Scientist: The target is the SUKH-4 immunity protein from an unclassified Streptomyces.

Target sequence: MNDIVRWRADRAGVVSDVPARRFLLDHGLPESTILFEADREPSEVFSTEIGDEILRIGSFDDDFDFFLDVGTGEVLFGTDRDPEPVFANTSLSAFVACVRWVDAEFPFYSSSDDTQVKWAAGQQAREVLRSVDLACIEAPEGFWTSFAHDVAIGDYYEGSS

Starting minibinder: MSEEKSYEDYLIEKKRKFKEKFDDEYLKELKELAKKNKKEEIKELLKKYIEEYADEVFDDGVSYSKVFNSISIKRFFKKALKIIDKYK

A model of the two together, with the target as the first chain:
């Protein structure tokens, strides 16, 4: 088993953004990581209240969803109860790179490590994520900004996942 | 203070203080309410924490939907549920 969920051509056709469609066909999504579990059967496209066309591509921690904006190729984060999901990444390739980096680095520390160790890990995460996708860290209320804060405060220790 | 802190550093420190308050105060009270099967008091405690988190960590006017999308709040609820299950 190779840990990748590729989309069928008929399913990827709903994604009008060409780079995102090609990424789903050619590379696919990681099946299961610390922060992301890919859907085996992606959702149908639906419209938000403000008119965005999005579909769910997977989940974080069973209760949070990642969405793809089919027109822009952006990755968004939230729940189906939030009328306006927040920004995660400018593209699927950036999203997968960020998610895979976290999977390779986890755990960031022990739960008993000093607060300075935890803070430093959060700053390192922020710098790496910025190097992959500048926009994901410049979004002050985006997913990756929130993730880096959670690393800095000690939430990503050995055994937490 | 020898260095000027960014707004982001300030926000991280506020989140850290709330995590500590949760670990030291809210979990302790939750544990006692769970032992006594005080379901309505548990609901009020969790609501209070969410409201305080929104007031301290997010600017006024932030919707509760944004608070519920917070990873920190999700992890708070997971820890709270483990405590409740322990005294079922």
């Amino acid at each position: 088993m190779n840990d990748i969920v590729r989309w069928r051509a008929d399913r990827a056709g709903v994604v009008s953004d060409v780079p995102a469609r090609r990424f789903l066909l050619d590379h696919g999504l990681p099946e299961s990581t610390i922060l992301f579990e890919a859907d085996r059967e992606p959702s149908e496209v639906f419209s938000t209240e403000i008119g965005d066309e999005i579909l769910r591509i997977g989940s974080f921690d069973d209760d949070f969803d990642f969405f793809l904006d089919v027109g822009t190729g952006e990755v968004l984060f939230g729940t189906d109860r939030d009328p306006e999901p927040v920004f995660a990444n400018t593209s699927l390739s950036a999203f997968v790179a960020c998610v895979r980096w976290v999977d390779a680095e986890f755990p960031f520390y022990s739960s008993s490590d000093d607060t300075q160790v935890k803070w430093a890990a959060g700053q390192q995460a922020r710098e790496v994520l910025r190097s992959v996708d500048l926009a994901c860290i410049e979004a002050p209320e985006g997913f990756w900004t929130s993730f880096a804060h959670d690393v800095a405060i000690g939430d990503y220790y050995e055994g937490s996942s | 203070m020898s260095e000027e802190k960014s707004y982001e550093d300030y926000l991280i420190e506020k989140k850290r203080k709330f995590k500590e308050k949760f670990d030291d105060e809210y979990l302790k009270e939750l544990k006692e309410l769970a032992k006594k099967n005080k379901k309505e008091e548990i609901k009020e405690l969790l609501k209070k924490y969410i409201e305080e988190y929104a007031d301290e960590v997010f600017d006024d006017g932030v919707s509760y939907s944004k608070v519920f999308n917070s990873i920190s709040i999700k992890r708070f609820f997971k820890k709270a549920l483990k405590i409740i299950d322990k005294y079922k």

Colleague: All structures and shifts in binding here are computed predictions, unconfirmed by measurement.

Scientist: The first variant changes the binder's Phe58 to Gln and Ile71 to Glu. Phe58, in a loop, has no lasting target contact, while Ile71, in helix 4, rests against the target's Phe60, Phe143, Phe147 and Asp150. What happens?

Colleague: It ranks about level with the start, which remains the running best. Neither new residue holds a contact, and the binder sits differently, so this says little about whether that aromatic patch accepts a charge.

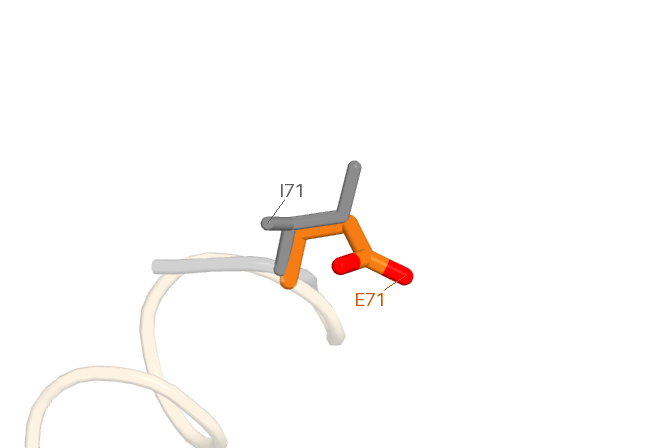
Ile71 to Glu, with the old binder overlaid on the new pose and no target residue near enough to draw; close-ups show old side chains gray, new ones orange and target residues blue. Dashes in these pictures mark polar contacts in a single prediction; a bond that most other predictions lack is treated as absent in the text.

Scientist: What about Leu11 to Phe with Ile71 to Met? Leu11, in helix 1, lies against the target's His149.

Colleague: That scores far below the start. No reliable binding arrangement emerges, so neither change can be singled out.

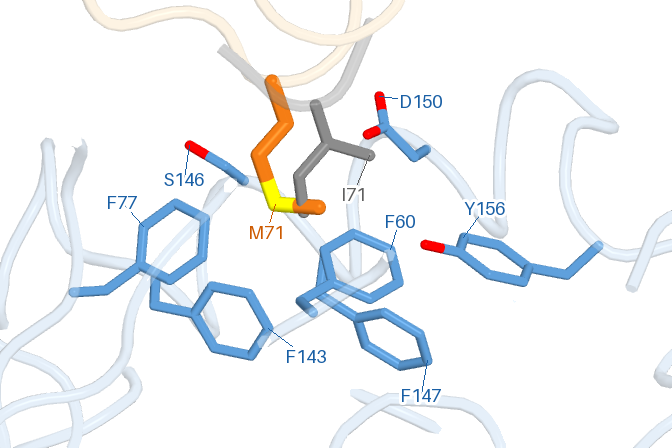
Ile71 to Met, with the target's Phe60, Phe77, Phe143, Ser146, Phe147, Asp150 and Tyr156.

Scientist: And Leu11 to Tyr with Lys66 to Asn? Lys66, in helix 3, forms a salt bridge with the target's Glu141.

Colleague: It ranks far lower, and its placement is uncertain. A ring may crowd His149, and Asn cannot form a salt bridge, but both explanations are guesses.

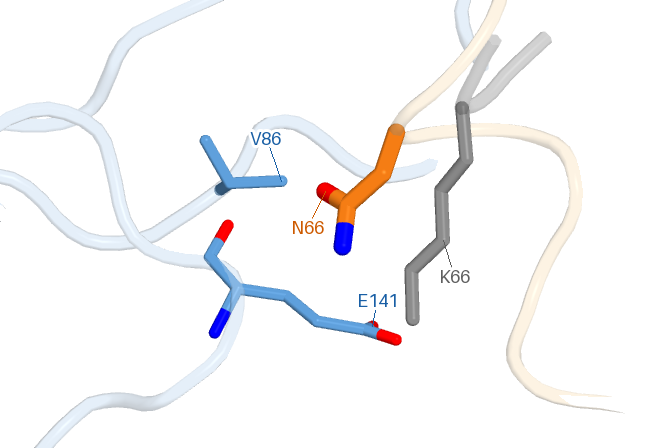
Lys66 to Asn, overlaid on the earlier pose near the target's Val86 and Glu141.

Scientist: Take Phe58 to Ala and Phe68 to Val, the latter in helix 3. Neither consistently touches the target.

Colleague: The pair is predicted to be very damaging, leaving no dependable pose. Target contacts don't explain it; shrinking both rings might loosen the binder's own packing.

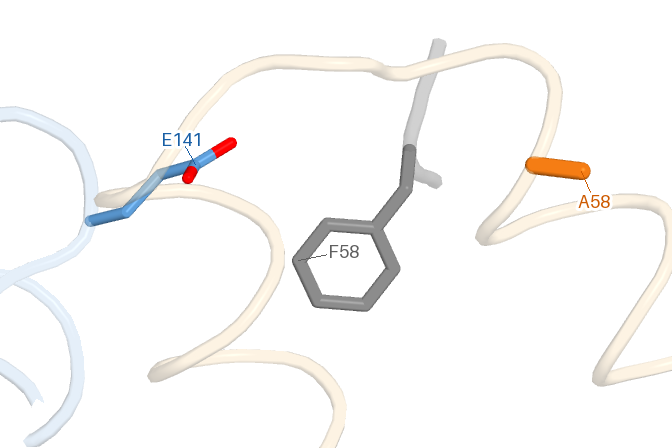
Phe58 to Ala, overlaid on the earlier pose near the target's Glu141.

Scientist: How about Leu11 to Phe, beside the target's His149, with Asn69 to Glu, at a helix 3 position without a stable contact?

Colleague: This also scores far below the start, with no trustworthy pose. Every variant with an aromatic residue at 11 has fared badly, though always with another change present.

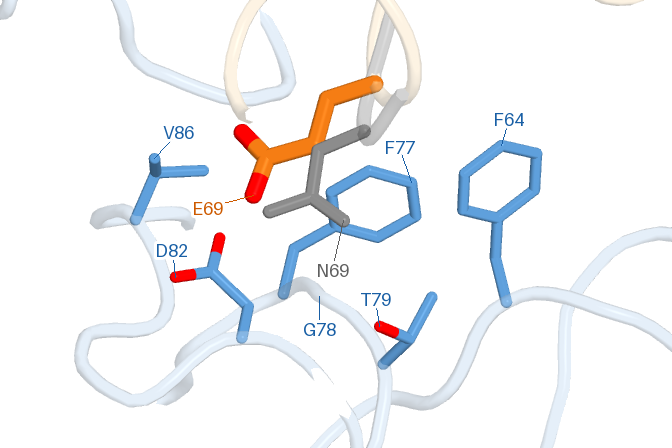
Asn69 to Glu, overlaid on the earlier pose near the target's Phe64, Phe77, Asp82 and Val86.

Scientist: Next come Asp9 to Glu, Ile71 to Leu and Arg75 to Lys. Asp9, in helix 1, grazes the target's Trp119, Ile71 sits on the aromatic patch, and Arg75, in helix 4, leans on the target's Tyr156.

Colleague: The modelled interface improves, making this the running best. Glu9 packs against Trp119, and Leu71 against the target's Phe60, Phe77, Phe143, Ser146 and Phe147. Lys75 forms salt bridges with the target's Asp150 and Asp155 and a hydrogen bond with Tyr156. Elsewhere, the binder's Ile12 reaches Trp119, and its Lys15 and Phe58 reach Glu141. Longer reach, hydrophobic fit and charge pairing could all contribute.

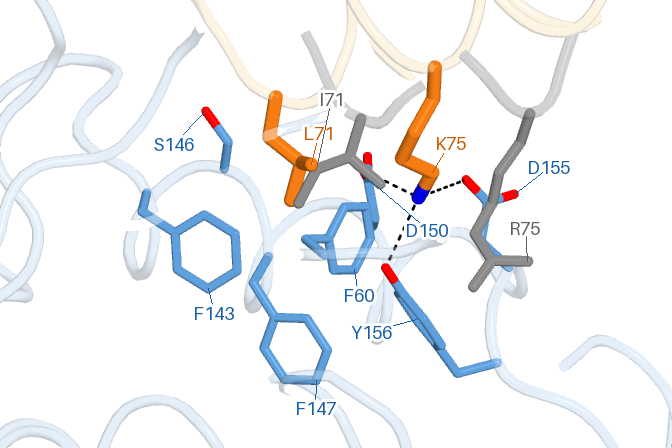
Ile71 to Leu and Arg75 to Lys, with target residues including Phe60, Phe143, Phe147, Asp150, Asp155 and Tyr156.

Scientist: From there, what of Leu46 to Glu in helix 2, with Ser72 to Leu and Lys82 to Arg in helix 4? Only Ser72 meets the target, brushing Ser146 and Asp150.

Colleague: The variant ranks far lower and cannot be placed reliably. Leu72 may be too bulky, or Glu46 may disturb the binder's fold.

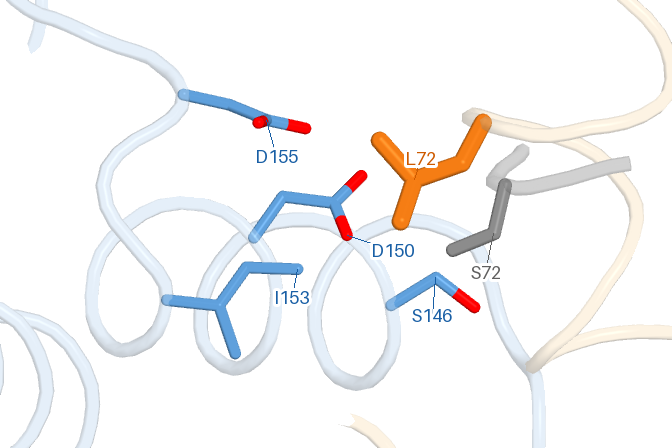
Ser72 to Leu, overlaid on the earlier pose near the target's Ser146, Asp150, Ile153 and Asp155.

Scientist: And the binder's Tyr10 to Lys in helix 1, with its Phe77 to Leu in helix 4? Neither keeps hold of the target.

Colleague: It scores above the running best and replaces it. The new residues make no lasting contact either, so the interface offers no direct explanation.

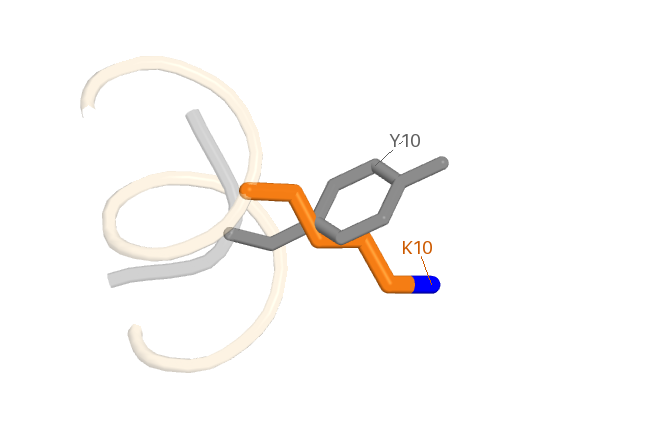
Tyr10 to Lys, with no target residue near enough to draw.

Scientist: Consider Glu8 to Leu, Lys66 to Asn and Lys78 to Arg. Glu8, in helix 1, touches the target's Arg126 and hydrogen-bonds to His149. Lys66 now just skims the target's Glu84. Lys78, in helix 4, bridges to the target's Asp61 and Asp63, bonds to Asp61's backbone and lies against Phe64.

Colleague: The modelled interface deteriorates sharply. Leu8 touches Trp119 and His149 without the hydrogen bond, Asn66 holds nothing, and Arg78 loses Asp63 and the backbone bond. The binder's Leu11 and Lys15 also stop packing on His149. Lost polar pairing is a plausible cause.

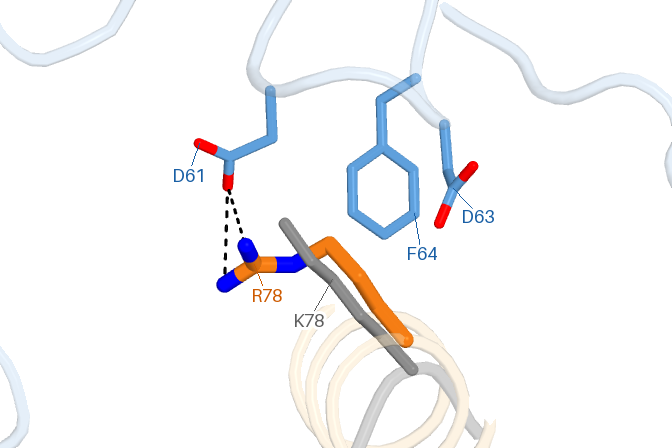
Lys78 to Arg, with the target's Asp61, Asp63 and Phe64.

Scientist: Suppose Glu8 to Ala and Lys78 to Arg come with Arg16 to Lys? Arg16, in helix 1, rests on the target's Ile153.

Colleague: That ranks far lower, without a convincing pose. Ala8 cannot supply Glu's hydrogen bond, and Arg may again fit poorly at 78, but neither effect is isolated.

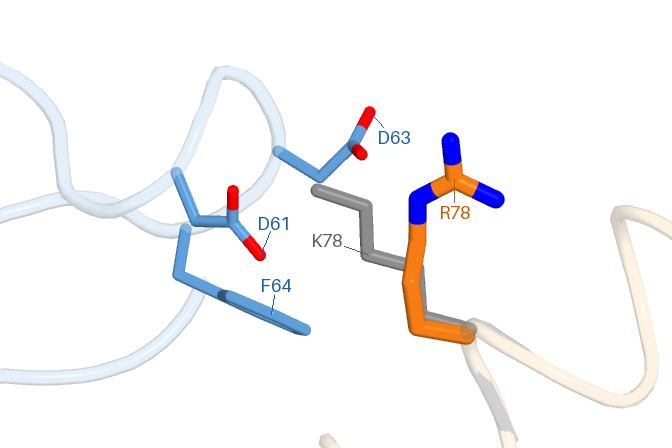
Lys78 to Arg, overlaid on the earlier pose near the target's Asp61, Asp63 and Phe64.

Scientist: What about Glu9 to Ala and Lys66 to Ala, which lie on the target's Trp119 and at the edge of Glu84, respectively?

Colleague: It scores below the running best. Ala9 still meets Trp119 and Ala66 grazes Glu141, but the binder's Asn69 loses its hydrogen bond to Glu84's backbone. That loss, or less surface against Trp119, may account for it.

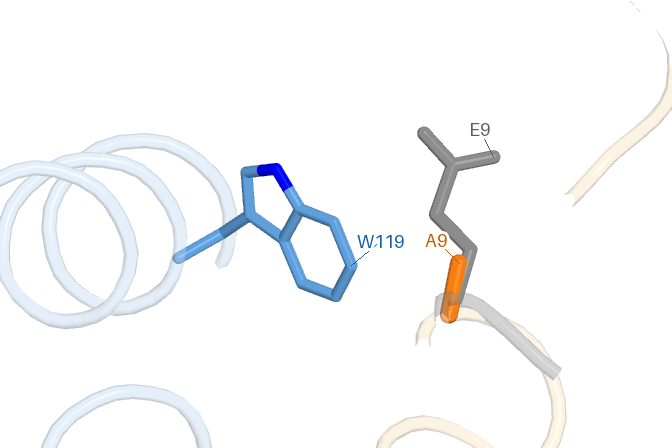
Glu9 to Ala, with the target's Trp119.

Scientist: And Glu9 to Asp with Lys74 to Met? Lys74, in helix 4, lies against the target's Phe64 and Phe77 and pairs with its Asp82.

Colleague: These are predicted to be strongly damaging. Asp9 still touches Trp119, and Met74 keeps both rings and adds the target's Gly78, but the salt bridge is gone. The site probably wants both parts of lysine, the hydrocarbon stem and the charged tip, though Asp9 may share the blame.

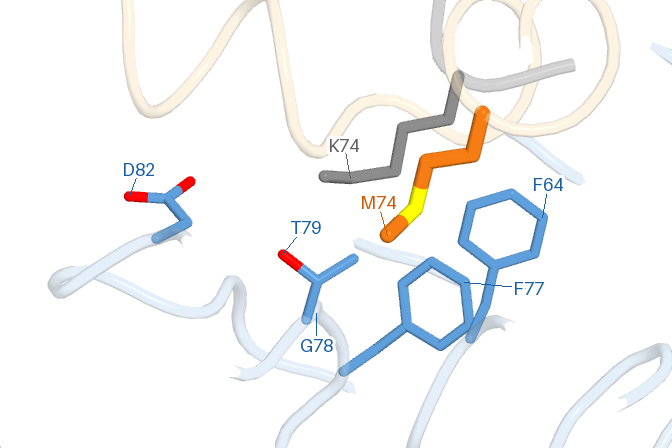
Lys74 to Met, with the target's Phe64, Phe77, Gly78, Thr79 and Asp82.

Scientist: How do Lys5 to Met, in a loop, and Phe76 to Met, in helix 4, fare? Neither has a regular target partner.

Colleague: The pair is predicted to be advantageous and is carried forward. Neither methionine engages the target steadily. The binder's Lys74 gains contact with Gly78, while Lys78 stops packing on Asp63 but keeps the salt bridge. Any benefit is presumably indirect.

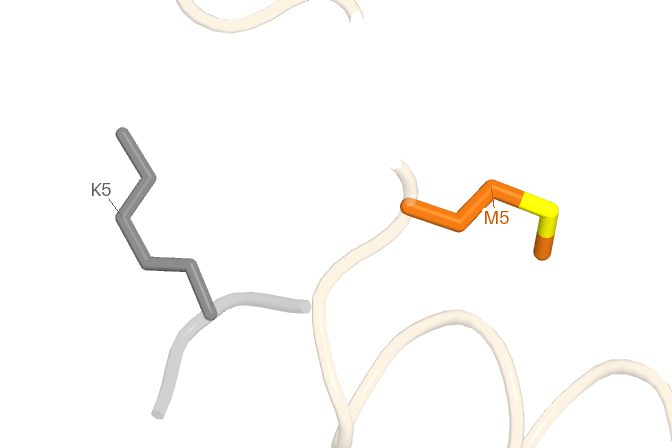
Lys5 to Met, with the old binder overlaid on the new pose and no target residue near enough to draw.

Scientist: Now Asn69 to Lys and Lys75 to Ala. Asn69 bonds to the backbone of the target's Glu84, and Lys75 holds its Asp150, Asp155 and Tyr156.

Colleague: This ranks far lower. Lys69 keeps the backbone bond and adds the target's Asp82 and Val86, but Ala75 holds nothing. Leaving the aspartates without Lys75's positive charge seems the likelier cost.

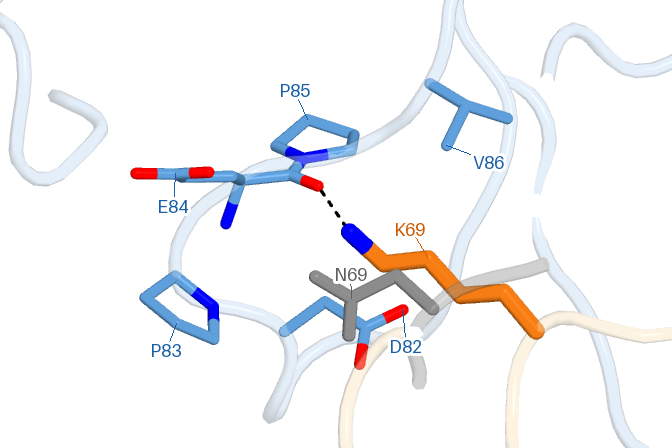
Asn69 to Lys, with the target's Asp82 through Val86.

Scientist: What of Lys78 to Ala, Leu81 to Asp and Asp85 to Glu, all in helix 4? Only Lys78 engages the target, at Asp61, Asp63 and Phe64.

Colleague: The modelled interface deteriorates greatly. Ala78 touches Asp63 and Phe64 but forms no salt bridges, and Glu85 stays clear. The binder's Asp81 pairs with the target's Arg81, apparently too little compensation, while Leu71 slips off Phe60.

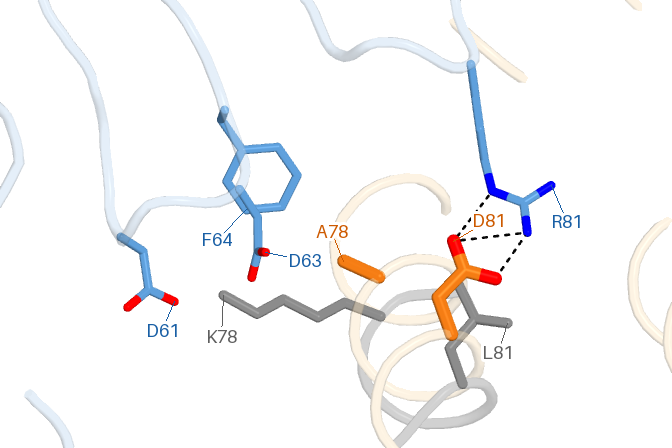
Lys78 to Ala and Leu81 to Asp, with the target's Asp61, Asp63, Phe64 and Arg81.

Scientist: And Ser2 to Asp, in a loop, with Leu81 to Asp and Lys82 to Arg? None of the old residues has a lasting contact.

Colleague: It scores far below the running best. Asp2 stays free, Asp81 pairs with the target's Arg81, and Arg82 bridges to the target's Asp61 and Asp63. However, Leu71 leaves Phe60 and Lys78 loses its backbone bond, so the new pairings may come with a poorer seating of helix 4.

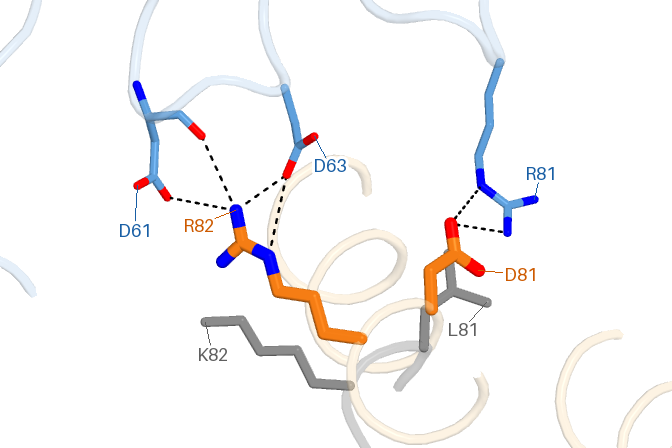
Lys82 to Arg and Leu81 to Asp, with the target's Asp61, Asp63 and Arg81.

Scientist: What about Leu11 to Val, at the target's His149, together with Leu81 to Asp, where the leucine has no target partner?

Colleague: That ranks far lower. Val11 hardly reaches His149, and Asp81 finds no partner. Every variant carrying Asp81 does badly, perhaps because Leu81 supports the binder's fold or aspartate is a poor helix former.

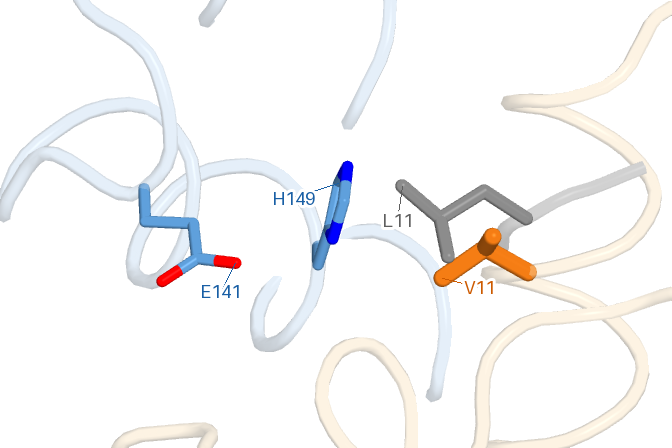
Leu11 to Val, with the target's Glu141 and His149.

Scientist: Which design is best overall?

Colleague: The one carrying Lys5 to Met, Asp9 to Glu, Tyr10 to Lys, Ile71 to Leu, Arg75 to Lys, Phe76 to Met and Phe77 to Leu. It ranks far above the start, with a confidently predicted interface.

Its sequence: MSEEMSYEEKLIEKKRKFKEKFDDEYLKELKELAKKNKKEEIKELLKKYIEEYADEVFDDGVSYSKVFNSLSIKKMLKKALKIIDKYK

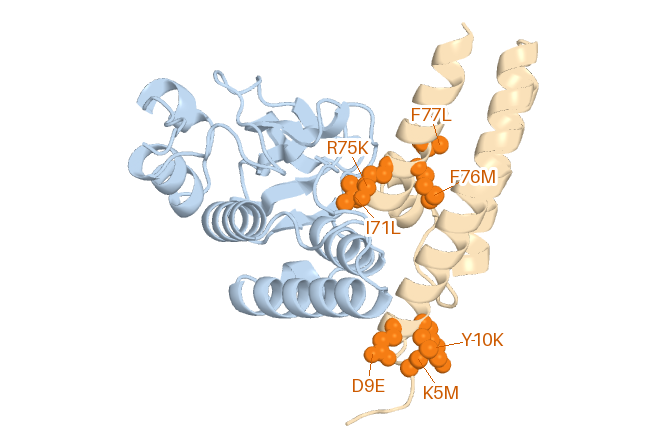
The final complex, with the target pale blue, the binder pale orange and side chains that differ from the start as orange spheres.

Scientist: So what does this target want from a binder?

Colleague: On helix 4, the predictions favor hydrophobic Leu71 against the target's phenylalanine cluster, with lysines facing acidic target residues: Lys74 at Asp82, Lys75 at Asp150 and Asp155, and Lys78 at Asp61 and Asp63.

On helix 1, they favor Glu8 at the target's Arg126 and His149, Glu9 and Ile12 against Trp119, and medium-sized, aliphatic Leu11 against His149. The binder's Lys15 and Lys19 pair with Glu141 and Asp155, and Arg16 covers Ile153. Between these helices, Phe58 touches Glu141 and Asn69 bonds to Glu84's backbone.

They disfavor uncharged replacements at binder positions 8, 74, 75 and 78, Arg at 78 or 82, aromatics or Val at 11, and Asp at 81, even when new salt bridges appear. Since every variant combines changes, each single-position preference remains an inference.